The target is a putative transcriptional regulator from Bacillus, possibly a single domain of it.

Target sequence: MKKSEQILEAIDELTKEKGFPPSVREIGERVGLKSSSTTKGHLDRLRKKGLVDWEEGKPRTLHILYKEKATI

Starting antibody Fv, numbered sequentially along each chain: VH: EVQLVESGGGLVQPGGSLRLSCAASGFTISDYWMTWVRQAPGKGLEWVSVINTGGNTYYADSVKGRFTISRHNSKNTLFLQMNSLRAEDTAVYYCARDKFGFAMNVWGQGTTVTVSS VL: DIQMTQSPSSLSASVGDRVTITCRASQSVGYFLNWYQQKPGKAPKLLIFAADIEHTGAPSRFSGSGSGTDFTLTISSLQPEDFATYYCQQSFDPLRTTFGQGTKLEIK

All structures and binding outcomes here are predictions, with no experimental measurements behind them.

Problem: After VH N52T with VL D52E and I53N, does predicted binding go down?

Solution: Yes, far below the starting design, which remains the reference. There, VL D52 forms a salt bridge with target K49, VL I53 lies against target S4, E5 and K49, and VH N52 grazes target E68. The mutant has no reliable pose, so a disturbed fit around target K49 is only a guess.

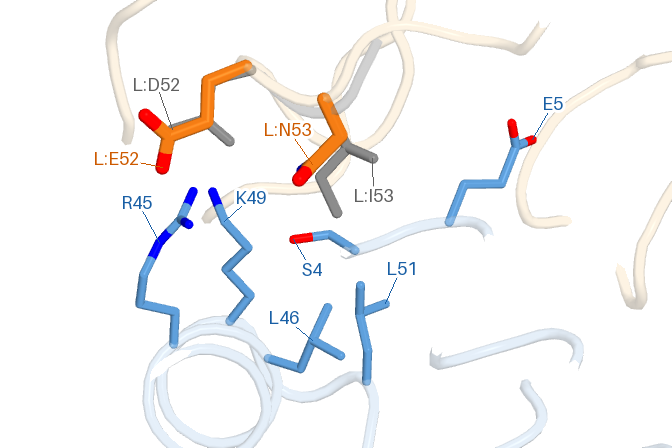
VL I53N and D52E, overlaid on the earlier pose near target S4, E5 and K49, with old side chains gray, new ones orange and target residues blue. Here and below, any dashes link polar atoms that lie close in one sampled model; the text counts only contacts that most of the models share.

Problem: What is the expected outcome of VH F100L with VL F32Y and F49K?

Solution: Probably much weaker binding. In the reference, VH F100 rests on target Y66, VL F32 on target L51 and K67, and the framework residue VL F49 on target E5 and L8. The mutant cannot be placed with confidence. Lysine may suit target L8 poorly, but no replacement is isolated.

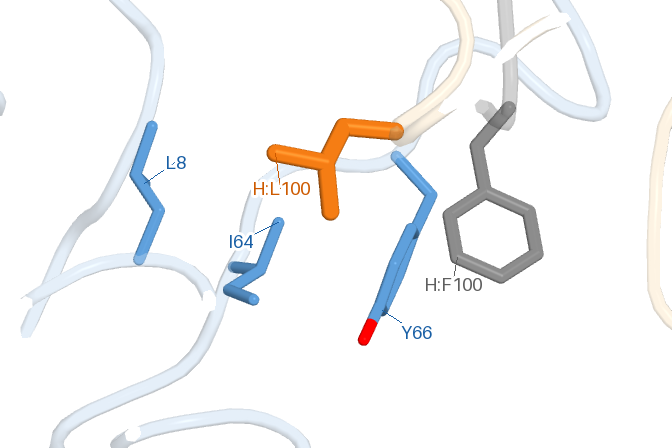
VH F100L, overlaid on the earlier pose near target L8, I64 and Y66.

Problem: What's the verdict on VL F32A, E54D and H55F?

Solution: Unfavourable, with weaker predicted binding. VL A32 loses the ring's contacts with target L51 and K67. VL F55 still touches target E5 but cannot make histidine's hydrogen bond to it. Either loss could matter, while VL 54 stays peripheral.

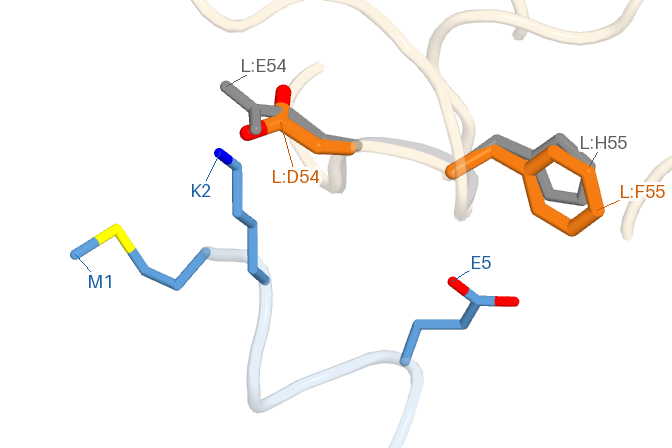
VL E54D and H55F beside target M1, K2 and E5.

Problem: Is VH K99L with VL D52Y and R96F bad news for binding?

Solution: Yes, very bad news in the prediction. Three charged side chains become uncharged: VH K99 near target E9, VL D52 paired with target K49, and VL R96 against target I72. Losing the salt bridge may contribute, but no dependable pose emerges to check this.

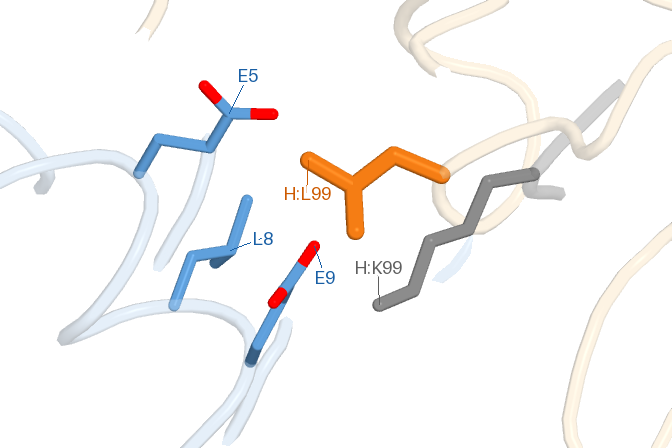
VH K99L near target E5, L8 and E9.

Problem: Is VH F100D with VL T56I and D93A deleterious to binding?

Solution: Yes, it is predicted to be deleterious. VH D100 still meets target Y66 but loses the backbone hydrogen bond to target K67, and its charge may be unwelcome near target D12. VL I56 keeps the backbone hydrogen bond to target E5 but lacks threonine's hydroxyl bond. VL A93 lets go of target I72.

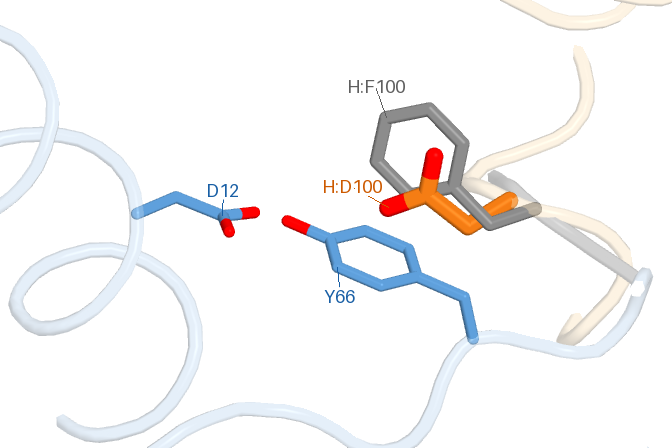
VH F100D beside target D12 and Y66.

Problem: After VH G101N with VL F32N and P94Y, does predicted binding go down?

Solution: No, it goes up, and this mutant becomes the reference. Where glycine only brushes target K67, VH N101 lies against it and hydrogen-bonds to it through backbone. VL Y94 keeps proline's contact with that lysine, while VL N32 gives up target L51, and both it and VH F102 ease away from target K67. A more polar setting may suit the lysine, though the replacements share the credit.

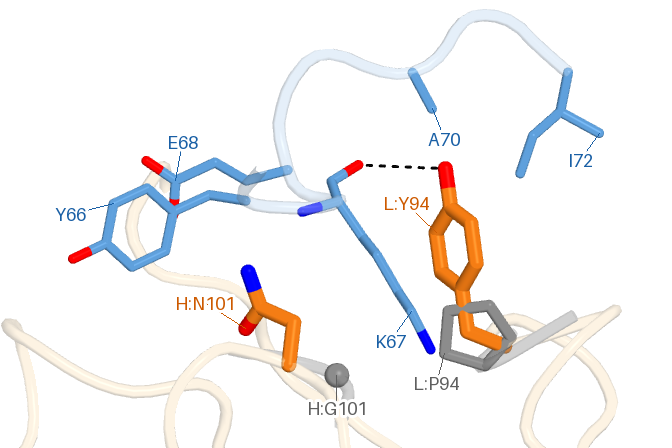
VL P94Y and VH G101N around target Y66, K67 and E68.

Problem: What is the expected outcome of VL F49Q, E54D and L95I?

Solution: Probably diminished binding. VL Q49 trades the ring's packing on target E5 and L8 for a hydrogen bond to E5. VL I95 gains contact with target A70, and VL 54 remains marginal. The new contacts may not repay the lost nonpolar cover on target L8.

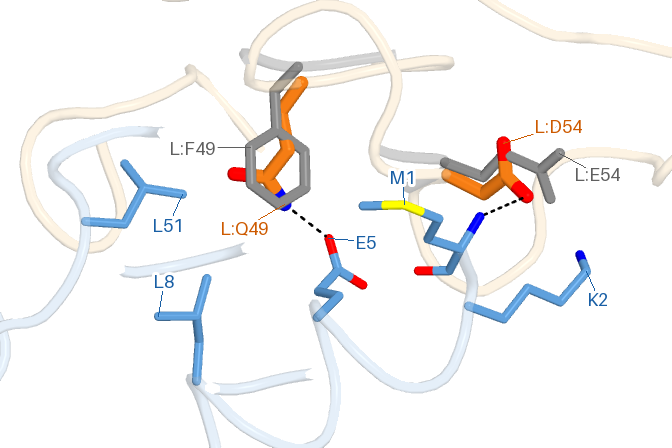
VL E54D and F49Q near target K2, E5 and L8.

Problem: What's the verdict on VH W33R, K99R and A103S?

Solution: Favourable: predicted binding improves, and this is the new reference. VH R33 replaces tryptophan's packing on target K67 and E68 with a hydrogen bond to the K67 backbone. The VH 99 salt bridge moves from target E9 to D12, and VH 103 stays clear of the target. Nearby, VH F100 shifts from target D12 and Y66 to E5, and VH N101 now rests on target L51. Arginine's long reach and hydrogen-bond donors plausibly suit these acidic surroundings.

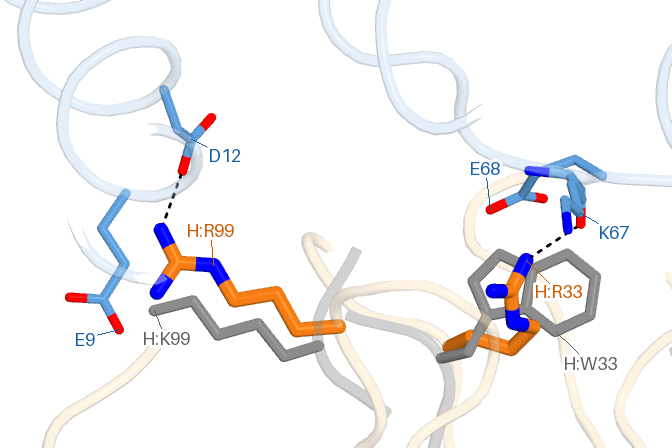
VH W33R and K99R with target E9, D12, K67 and E68.

Problem: Is VH N101S with VL F49L and A51Y bad news for binding?

Solution: Yes, predicted binding falls sharply. VH S101 loses asparagine's hydrogen bond to target K67 and most of its contact with target L51. VL L49 retains target E5 but not L8, and VL 51 still only skims target K49. The smaller side chains at VH 101 and VL 49 may fill the interface less well.

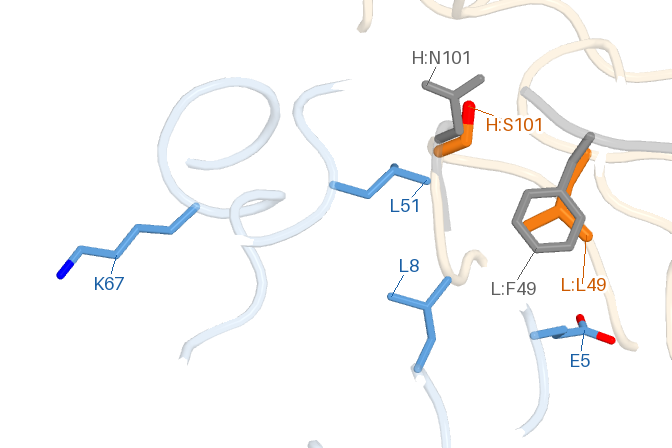
VL F49L and VH N101S with target E5, L8, L51 and K67.

Problem: Is VH Y58R and R99K with VL N32Y deleterious to binding?

Solution: Yes, the model finds it deleterious, although VH K99 bridges to target E9 as well as D12. In the reference, VL N32 and VH N101 hydrogen-bond to target K67, and both bonds vanish, perhaps because tyrosine fits that polar spot poorly. VH 58 loses a faint contact with target K69.

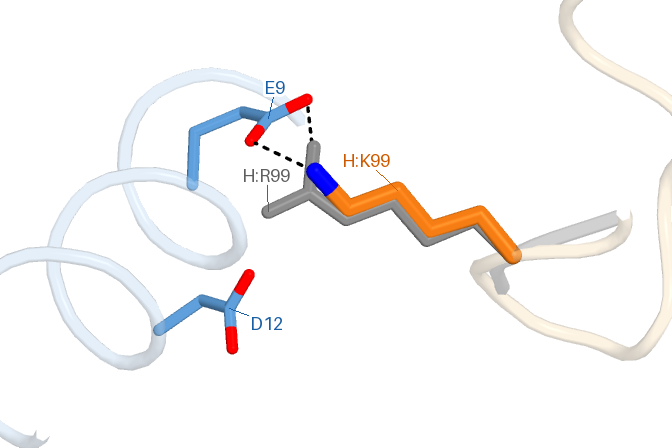
VH R99K facing target E9 and D12.

Problem: After VH Y58W and R99P, does predicted binding go down?

Solution: Yes, steeply. VH P99 cannot keep arginine's salt bridge with target D12, and VH N101 loses its hold on target L51 and K67. Proline probably reshapes the loop as well as removing the charge. VH W58 drifts from target K69, which the tyrosine hardly reaches anyway.

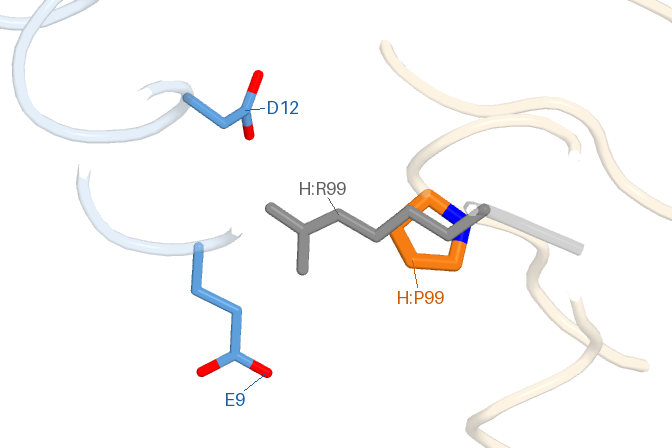
VH R99P near target E9 and D12.

Problem: What is the expected outcome of VL Y31W, A51L and Y94F?

Solution: Probably diminished binding. VL 31 still rests on target K49, and VL 51 still grazes it. However, VL F94 keeps only E68 of tyrosine's contacts along target K67, E68 and K69, and both asparagines lose their hydrogen bonds to target K67. The cost may lie in that loosened loop.

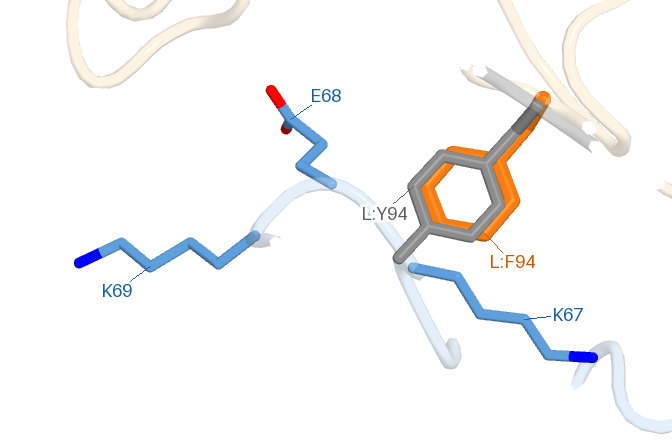
VL Y94F beside target K67, E68 and K69.

Problem: What's the verdict on VH Y58R with VL S91A?

Solution: Neutral. Predicted binding is about unchanged, and the reference stays. VH 58 gives up its faint contact with target K69, and VL 91 is off the interface either way. VL Y94 and L95 also release target K69, suggesting that this lysine matters little. The earlier loss involving VH Y58R therefore more likely comes from VH R99K or VL N32Y.

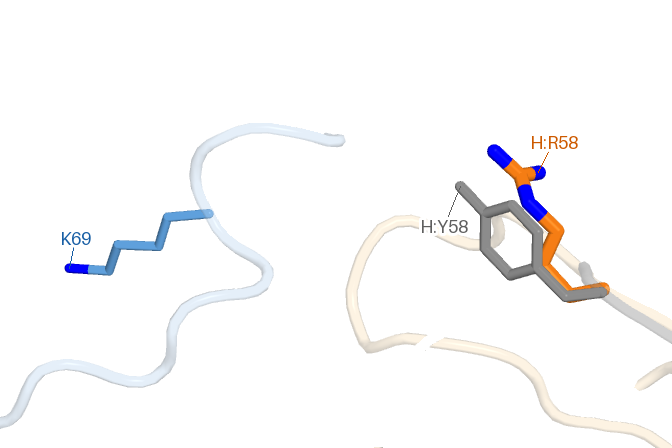
VH Y58R near target K69.

Problem: Is VL F49Y, A50S and Y94F bad news for binding?

Solution: Yes, predicted binding weakens. VL Y49 keeps its packing and adds a hydrogen bond to target E5, VL S50 keeps the backbone bond to target K49, and VL F94 matches tyrosine's contacts. VH F100 and VL H55 pack less closely on target E5, but the contacts do not clearly explain the drop.

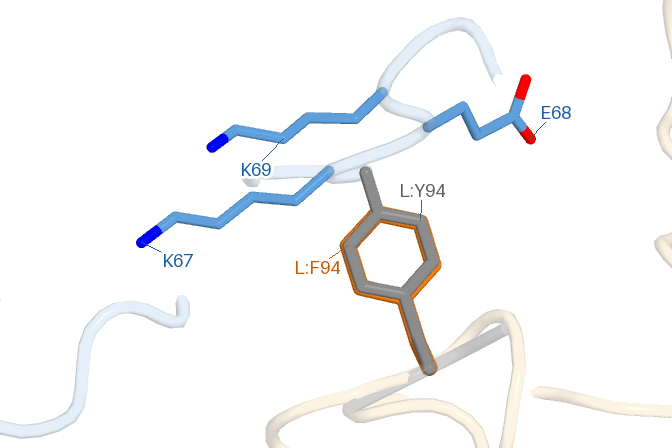
VL Y94F alongside target K67, E68 and K69.

Problem: Is VH N101T with VL F49I and T56Y deleterious to binding?

Solution: Yes, strongly so in the prediction. VH T101 keeps target L51 but loses the hydrogen bond to target K67, and VL I49 no longer reaches target L8. VL Y56 touches target Q6 and keeps its backbone bond to target E5, but loses the side-chain bond. These losses may add up.

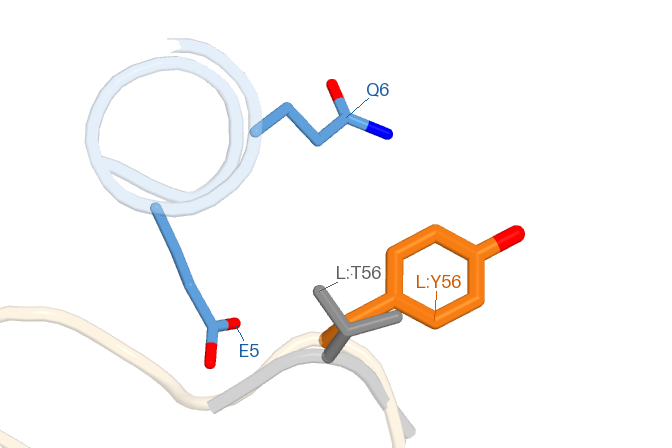
VL T56Y beside target E5 and Q6.

Problem: After VH D98L and VL L95G, does predicted binding go down?

Solution: No, it goes up, and the mutant becomes the reference. VH 98 has no stable target contact before or after, and VL G95 gives up leucine's contact with target K69. VH F100 leaves target E5, and VH N101 loses its hydrogen bond to target K67. The contacts do not explain the gain; altered loop shape is one possibility.

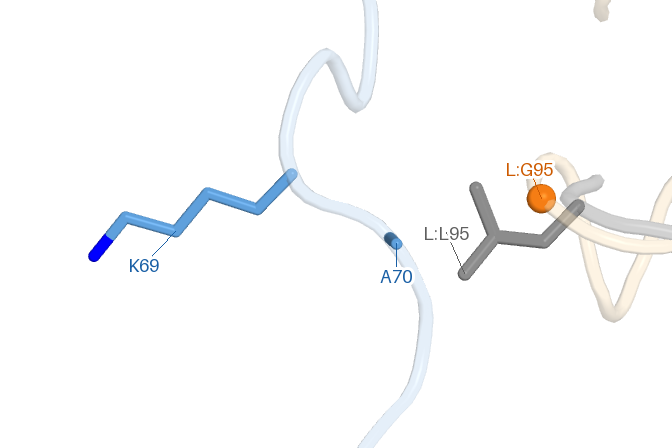
VL L95G near target K69 and A70.

This last mutant is the best overall, with a confidently modelled interface and far better predicted binding than the start. It carries VH W33R, D98L, K99R, G101N and A103S, and VL F32N, P94Y and L95G.

Final design: VH: EVQLVESGGGLVQPGGSLRLSCAASGFTISDYRMTWVRQAPGKGLEWVSVINTGGNTYYADSVKGRFTISRHNSKNTLFLQMNSLRAEDTAVYYCARLRFNFSMNVWGQGTTVTVSS VL: DIQMTQSPSSLSASVGDRVTITCRASQSVGYNLNWYQQKPGKAPKLLIFAADIEHTGAPSRFSGSGSGTDFTLTISSLQPEDFATYYCQQSFDYGRTTFGQGTKLEIK

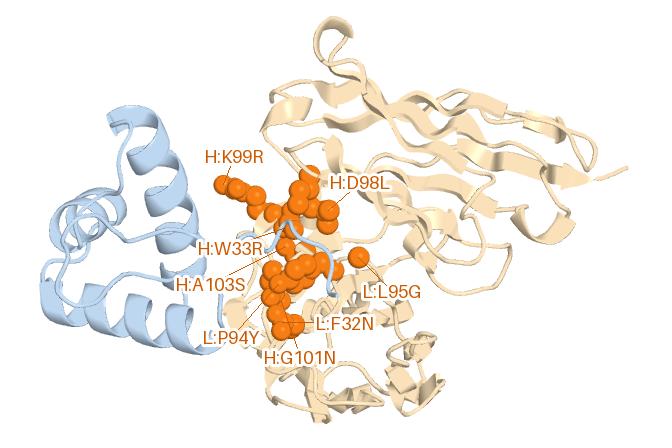
The final complex, with the target pale blue, the binder pale orange and side chains changed from the start as orange spheres.

The predictions favour a binder that combines charge pairing, hydrogen bonds and aromatic cover, though no replacement is tested alone. Along the target's first helix, they favour arginine at VH 99 opposite E9 and D12, and hydrogen-bonding VL H55 and T56 at E5. Phenylalanines suit the nonpolar surface, with VL F49 on target L8 and VH F100 on target L8, I64 and Y66. Target K49 is held by acidic VL D52, the VL A50 backbone, and packing from VL Y31 and I53.

Around the target loop from Y66 to K69, the predictions favour polar partners: VH R33 bonding to the backbone, VH T53 to E68 and VL N32 to K67, with VL Y94 alongside and VH N101 on nearby target L51. They disfavour mutants that uncover target L8, drop the side-chain hydrogen bonds to target E5, or remove the charge at VH 99 or VL 52. Extra contacts alone do not ensure better predicted binding.